The surface this antibody Fv covers is a patch of loops and neighboring helices on methylated-DNA--[protein]-cysteine S-methyltransferase, a DNA repair enzyme from Actinomycetota. It takes in an exposed proline and phenylalanine, several acidic side chains and the end of the chain shown. All structures and outcomes here are model predictions, and none is an experimental result.

Target: MNKVAEFSSPFGNMFIAFNELGITGSALTQTTSLDQFCEKTKNFTGAGCEKISSLPQRLLKALTLWGKKHDDSGLIFDFGSSTSFQQNVWNACLAIPFGSTLSYGELAALVKNPKAARAVGSALGVNPFLILIPCHRVIGSDGNLGGYAGGINLKSFLLEVEEAK

Starting design: VH: EVQLVESGGGLIQPGGSLRLSCVVSGFSLRINQMSWIRQAPGKGLEWVSVIRSSGATYYADSVKGRFTISRDSSQNTLYLQMNSLRAEDTAVYYCARGGKSFNAWGQGTLVTVSS VL: DIQMTQSPSPLSASVGDRVTITCQASQDIGSRLNWYQQKPGKAPKLLIHDASSLYAGVPSRFSGSGSGTDFTFTISSLQPEDIATYYCQQSYDYPRTFGGGTKVEIK

Structure prediction before any mutation:
Amino acid sequence: MNKVAEFSSPFGNMFIAFNELGITGSALTQTTSLDQFCEKTKNFTGAGCEKISSLPQRLLKALTLWGKKHDDSGLIFDFGSSTSFQQNVWNACLAIPFGSTLSYGELAALVKNPKAARAVGSALGVNPFLILIPCHRVIGSDGNLGGYAGGINLKSFLLEVEEAK
Amino acid sequence: EVQLVESGGGLIQPGGSLRLSCVVSGFSLRINQMSWIRQAPGKGLEWVSVIRSSGATYYADSVKGRFTISRDSSQNTLYLQMNSLRAEDTAVYYCARGGKSFNAWGQGTLVTVSS
Amino acid sequence: DIQMTQSPSPLSASVGDRVTITCQASQDIGSRLNWYQQKPGKAPKLLIHDASSLYAGVPSRFSGSGSGTDFTFTISSLQPEDIATYYCQQSYDYPRTFGGGTKVEIK
Repeated sequence: MNKVAEFSSPFGNMFIAFNELGITGSALTQTTSLDQFCEKTKNFTGAGCEKISSLPQRLLKALTLWGKKHDDSGLIFDFGSSTSFQQNVWNACLAIPFGSTLSYGELAALVKNPKAARAVGSALGVNPFLILIPCHRVIGSDGNLGGYAGGINLKSFLLEVEEAK
Repeated sequence: EVQLVESGGGLIQPGGSLRLSCVVSGFSLRINQMSWIRQAPGKGLEWVSVIRSSGATYYADSVKGRFTISRDSSQNTLYLQMNSLRAEDTAVYYCARGGKSFNAWGQGTLVTVSS
Repeated sequence: DIQMTQSPSPLSASVGDRVTITCQASQDIGSRLNWYQQKPGKAPKLLIHDASSLYAGVPSRFSGSGSGTDFTFTISSLQPEDIATYYCQQSYDYPRTFGGGTKVEIK
């Protein structure tokens, strides 16, 4: 059973889903309803969601550190039944600096499959940890934003906020 | 593969002008911040200028009013127009991807300002 | 402008040694500090961003810590290929400023 609470982030208010193992999902509340977010989290984890009023202190501390200092070291993710390739791609995204981008080809090279740019794009498209795992920082070598699990308008907004701050 | 290639460096007299170019491949200038960073021979690194994806530009005080950063996104080329050159502008000039963290760098082009 | 002061400079160490370089900012910059490696005749390479985050593809023997005004860069076990000059750089404000560099040499 996942628990879901809200967190006020520098990018806006967020739903955070978590279990005993770690974070199981995240999204901006302005781009998804609670029902939609919980349905996505259920599809990813195989378990339902219970809305709660406040985050556990340890998770709140980790999210606050992430939000204030761009430090994700306290965030623990439950990647569930995702593939090793998906996890490699998502972990490589965590290494992209705030306010920077990489191309899909650069990311494919980092996960040691340089022909895999299309597969990298597919893995980024199913990222259940929007904002926290910064797949929005991966763009086409031609400047095309490509896809984003939260939509291209959100991807553009996140890149603008990161450039400004 | 990401590459940044600077050109346009050379020997110039004080008061002269040069235009540096940086041709990029493997990524687009359109949505990336781009910077110029220089290094005088045997010295440390000095940030010179940035152009943000919005088109906004910022300069080090030592070059403000003399240097202009610009880009042509259709040619994937970053420029640095350097006017009223001084001996202290002598350096290797690097173009770099980024405005906060510089995560890709060219090989540099040498500018020598000497009479 | 935010002044960045590095120490030591230069530094000599043996292969396998733990190497520590410090960087001090003239004002509180939060965690907005990066570390670069520059080998002779080459462009710099980003190693550490935001004080402690390892850039993609960088070996785990490199690490960074600190916040506010005092920052530390560490090579846990110096390798021959780590001979380089290391620079810190703040990203808190314009102009971006670098430390003076620390040249690391093998004894």

Binder residues carry H: (heavy) or L: (light) and are numbered sequentially along each chain. Unprefixed residues belong to the target.

## Mutant 1

With H:Ser54 to Lys and L:Gly30 to Asp, the variant is predicted to bind more avidly than the starting design. H:Ser54 only grazes Glu163, whereas the lysine forms a salt bridge with Glu160. L:Gly30 has no stable contact, while the aspartate lies against Lys69. Each new charge meets its opposite, so either could explain the gain. Both carry forward into the running best.

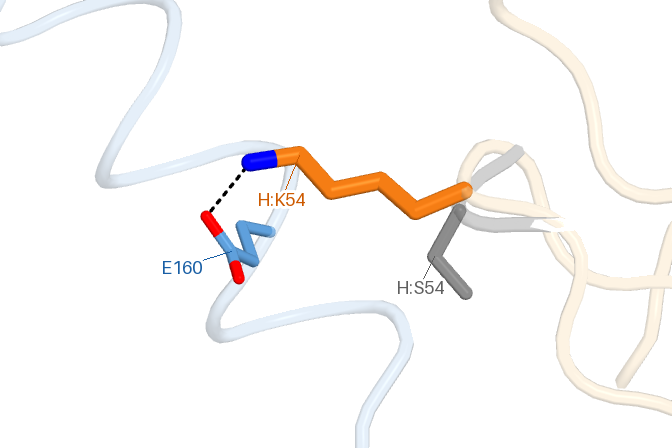
H:Ser54 to Lys beside Glu160, with the old side chain gray, the new one orange and the target blue. Throughout, dashed lines are the polar contacts of just the one model drawn; the text follows the consensus of the predictions, so the two can differ.

## Mutant 2

Changing H:Arg30 to Pro and L:Arg32 to Leu is predicted to hurt binding badly. H:30 makes no lasting contact either way. L:Arg32 skims His70 and Lys165, and the leucine settles against His70, while H:Lys100 loses Glu163. The contacts hardly explain so large a drop, though proline may distort CDR-H1. Neither mutation stays.

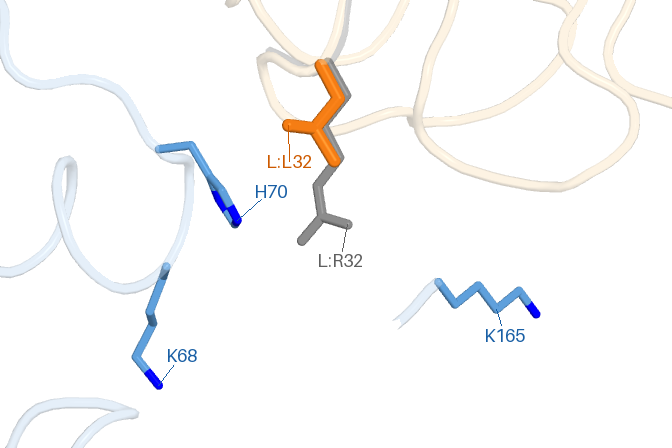
L:Arg32 to Leu with Lys68, His70 and Lys165.

## Mutant 3

Versus the running best, H:Ser101 to Glu with L:Asp30 to Met is expected to bind far worse. The glutamate keeps serine's contact with Pro97 and adds a hydrogen bond to Ser100, but neighboring H:Lys100 lets go of Phe98, Glu163 and Ala164. The methionine gives up Lys69 and merely brushes Lys68. A disturbed CDR-H3 or the lost charge pairing could be responsible, and both mutations are dropped.

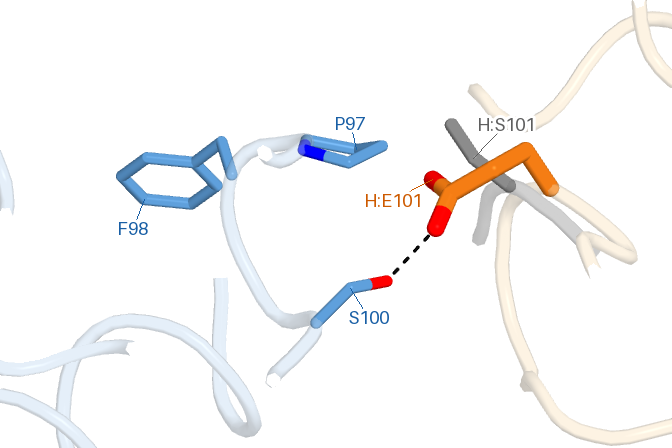
H:Ser101 to Glu with Pro97, Phe98 and Ser100.

## Mutant 4

The variant with H:Asn103 to Lys and L:Ser52 to Arg is computed to bind much less avidly than the running best. The lysine retains asparagine's hydrogen bond to the Thr101 backbone and adds another to Ser100. The arginine reaches Asp71 and Ser73, where serine only grazes Asp71. H:Asn32 loses its bond to Thr101, but the mostly richer contacts leave the decline unexplained. The running best stands.

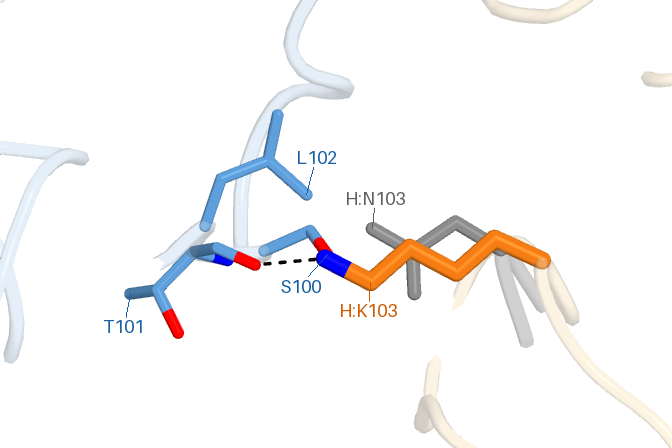
H:Asn103 to Lys with Ser100, Thr101 and Leu102.

## Mutant 5

Changing H:Phe27 to Trp and L:Tyr92 to Thr is predicted to be about neutral for binding. The phenylalanine just reaches Ser141, while the larger indole spreads across Thr101, Leu102, Ser103 and Ile139. L:92 remains at the fringe of Lys165. The extra packing brings no apparent net benefit, and neither mutation is kept.

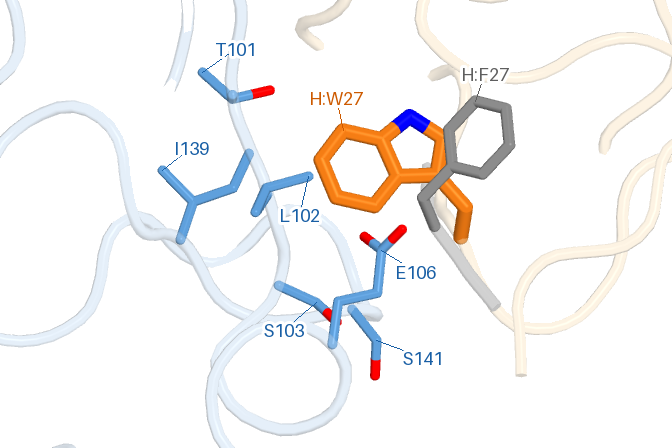
H:Phe27 to Trp with Thr101, Leu102, Ser103 and Ile139.

## Mutant 6

Versus the running best, H:Asn32 to Phe with L:Tyr55 to Ile is expected to bind far worse. Beforehand, H:Asn32 hydrogen-bonds to Thr101 and the L:Tyr55 ring rests on Pro97. The mutant cannot be placed reliably on the target, so its contacts are unknown. Losing a polar anchor or a favorable ring-on-proline contact could each be costly. Both are discarded.

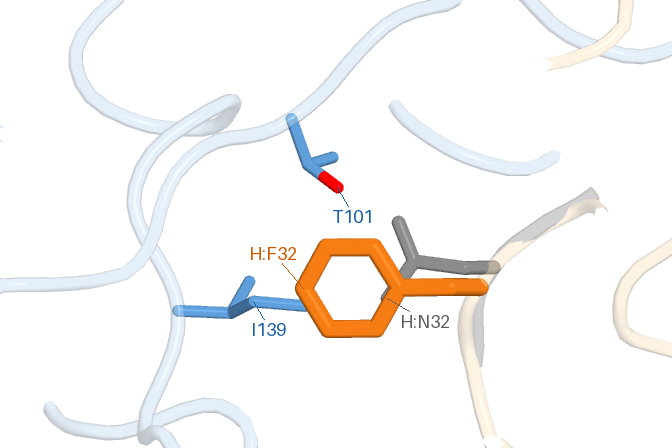
H:Asn32 to Phe with Thr101 and Ile139.

## Mutant 7

The variant with H:Ser101 to Ala and L:Ser31 to Ile is predicted to bind more avidly than the running best. Alanine keeps the Pro97 contact without a hydroxyl, which plausibly suits that nonpolar ring. L:31 goes from skimming Lys69 to leaning on Asp71. H:Gln33 and H:Arg52 also gain hydrogen bonds to the backbone of Gly99 and Glu163, respectively. The credit cannot be divided, and both mutations join the running best.

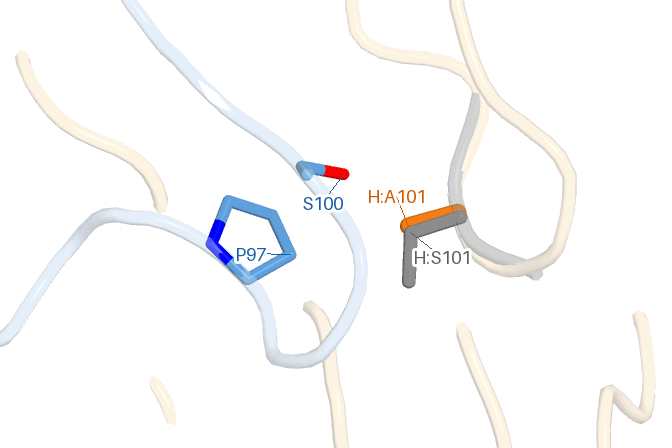
H:Ser101 to Ala with Pro97 and Ser100.

## Mutant 8

Changing H:Leu29 to Ile and H:Gln33 to Ala is predicted to leave binding about the same. H:29 stays off the target. The alanine still touches Glu163 but loses glutamine's bond to Gly99. The H:Lys54 salt bridge also goes, while L:Tyr94 and L:Arg96 pick up Lys165, so gains and losses may cancel. The running best is unchanged.

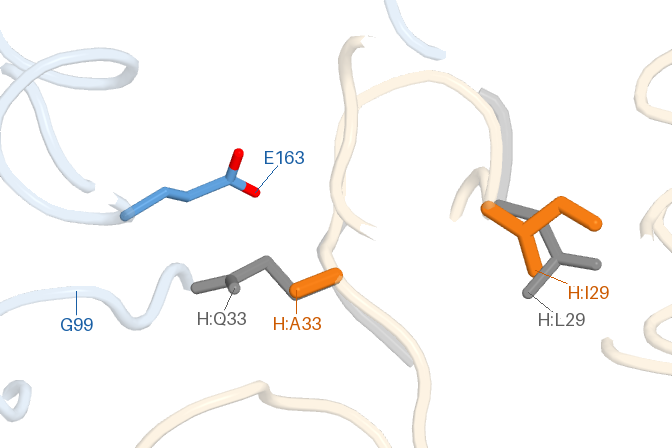
H:Gln33 to Ala and H:Leu29 to Ile, with Gly99 and Glu163.

## Mutant 9

Versus the running best, H:Ile31 to Val with H:Ser53 to Tyr is expected to bind worse. Valine keeps the contacts with Ile139 and Gly143 and adds Leu145. Tyrosine lies against Glu160 and preserves the backbone hydrogen bond to Glu163, but loses the one made by serine's hydroxyl. That small donor next to a carboxylate is the likelier loss, though it is not tested alone. Neither mutation is adopted.

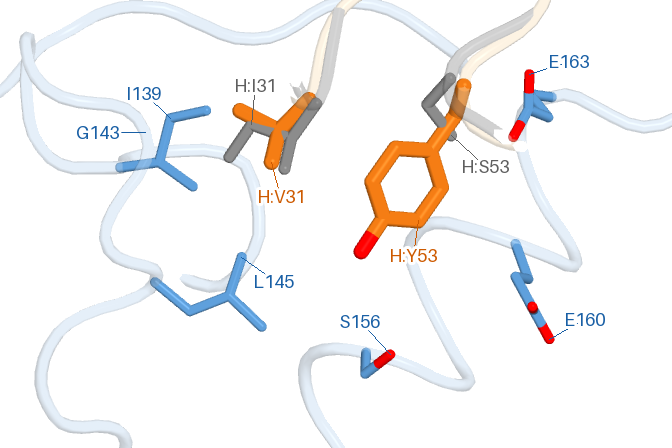
H:Ile31 to Val and H:Ser53 to Tyr, with Ile139, Gly143, Leu145, Glu160 and Glu163.

## Mutant 10

The variant combining H:Asn32 to Leu, H:Ser53 to Gly, H:Arg97 to Pro and L:Leu54 to Phe is computed to bind far less avidly than the running best. No trustworthy bound arrangement emerges. The heavy-chain mutations remove the side chains that hydrogen-bond to Thr101 and Glu163 and form the salt bridge with Glu106, whereas L:Leu54 only grazes Ala95. Stripping those polar groups together probably explains the result. All are dropped.

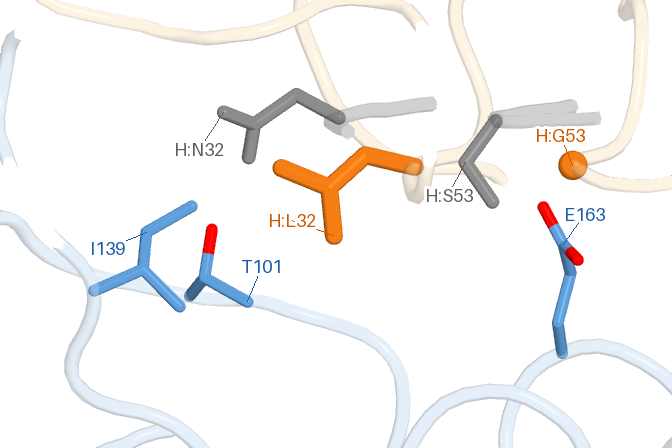
H:Asn32 to Leu and H:Ser53 to Gly, with Thr101, Ile139 and Glu163.

## Mutant 11

Changing H:Lys54 to Arg and L:Arg32 to Ser is predicted to hurt binding severely. Arginine maintains the salt bridge with Glu160, but the short serine loses His70, and L:Asp93 parts from Lys165. Since leucine at L:32 also appears in a much poorer mutant, arginine may matter there, although neither case isolates it. The running best stays.

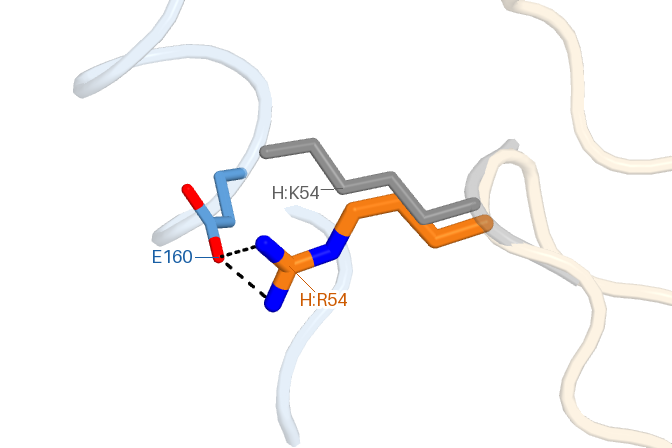
H:Lys54 to Arg beside Glu160.

## Mutant 12

Versus the running best, the combination of H:Arg52 to Asp, L:Ile31 to Lys, L:Ala56 to Trp and L:Asp93 to Gln is expected to bind far worse. H:Arg52 bonds to the Glu163 backbone and touches Ala164, whereas aspartate puts a negative charge beside Glu163. L:Gln93 forfeits the salt bridge with Lys165. L:Lys31 turns the Asp71 contact into a salt bridge, and L:56 still meets Leu110. Repulsion at Glu163 is a reasonable suspect. None is kept.

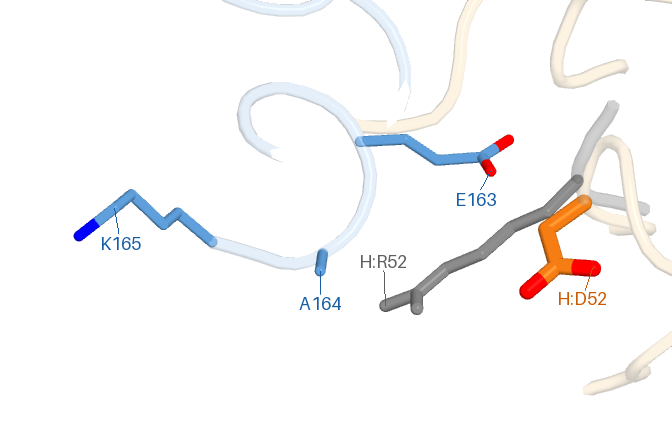
H:Arg52 to Asp with Glu163, Ala164 and Lys165.

## Mutant 13

The variant with H:Ile31 to Gly, H:Gln33 to Ala, H:Arg52 to His and H:Asn103 to Phe is predicted to bind more avidly than the running best. Glycine trades packing against Ile139 and Gly143 for a backbone hydrogen bond to Thr101. Alanine gives up the Gly99 bond, and histidine rests against Glu163 without arginine's backbone bond. Phenylalanine covers Ser100, while H:Arg97 takes over asparagine's bond to the Thr101 backbone. L:Arg32 gains Phe98 and the His70 backbone.

Smaller side chains may let the loops seat differently, but no single mutation can claim the gain. All four carry forward.

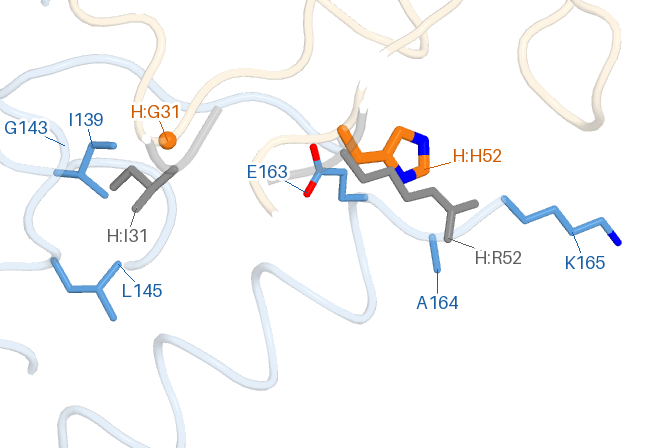
H:Ile31 to Gly and H:Arg52 to His, with Ile139, Gly143, Glu163 and Ala164.

## Mutant 14

Changing H:His52 to Tyr and L:Tyr92 to Phe is predicted to hurt binding greatly. Tyrosine sits against Glu163 as histidine does, and L:92 still only skims Lys165. These near-identical contacts do not account for the drop. Both mutations are rejected.

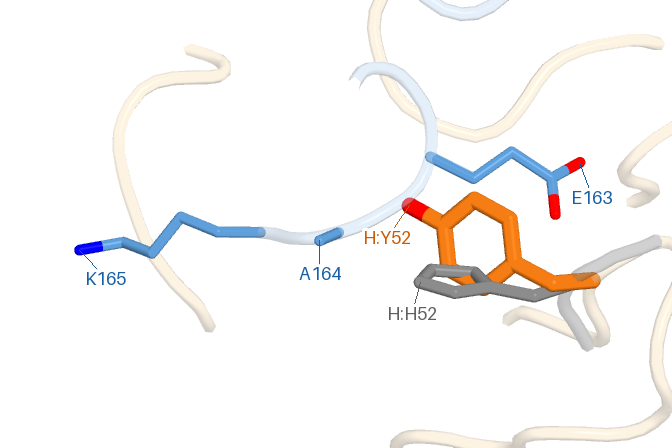
H:His52 to Tyr with Glu163, Ala164 and Lys165.

## What the predictions favor

The best design overall is mutant 13, which has a confidently modelled interface and is predicted to bind far better than the start.

Final design: VH: EVQLVESGGGLIQPGGSLRLSCVVSGFSLRGNAMSWIRQAPGKGLEWVSVIHSKGATYYADSVKGRFTISRDSSQNTLYLQMNSLRAEDTAVYYCARGGKAFFAWGQGTLVTVSS VL: DIQMTQSPSPLSASVGDRVTITCQASQDIDIRLNWYQQKPGKAPKLLIHDASSLYAGVPSRFSGSGSGTDFTFTISSLQPEDIATYYCQQSYDYPRTFGGGTKVEIK

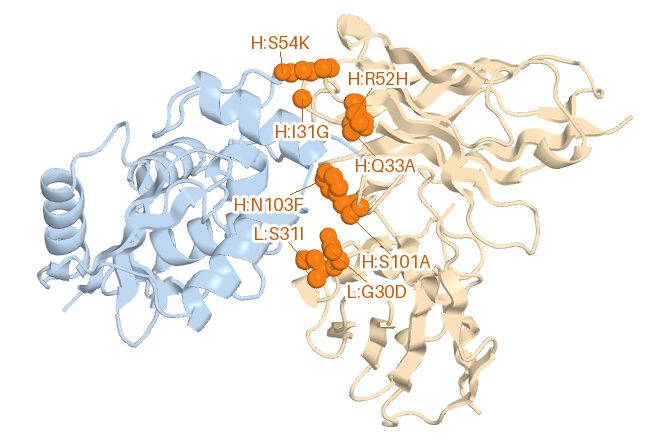
The final complex, with the target pale blue, the binder pale orange and side chains that differ from the start as orange spheres.

Every mutant changes several residues, so these preferences are inferred. The predictions favor complementary charges: H:Lys54 at Glu160, H:Arg97 at Glu106 and L:Asp30 at Lys69. Around Pro97 they favor a small nonpolar H:Ala101 alongside the rings of L:Tyr55 and L:His49. Glu163 seems best served by the hydroxyl of H:Ser53, with H:His52 beside it.

Long basic side chains at H:Lys100 and L:Arg32 lie against Phe98 while hydrogen-bonding to the target's backbone. H:Gly31 bonds to Thr101 through its own backbone, while hydrophobic H:Phe103 and L:Ile31 cover Ser100 and Asp71.

The predictions discourage acids at H:52 or H:101, tyrosine at H:52 or H:53, large hydrophobic residues at H:32 and replacing L:Arg32. Added contacts alone are a poor guide on this surface.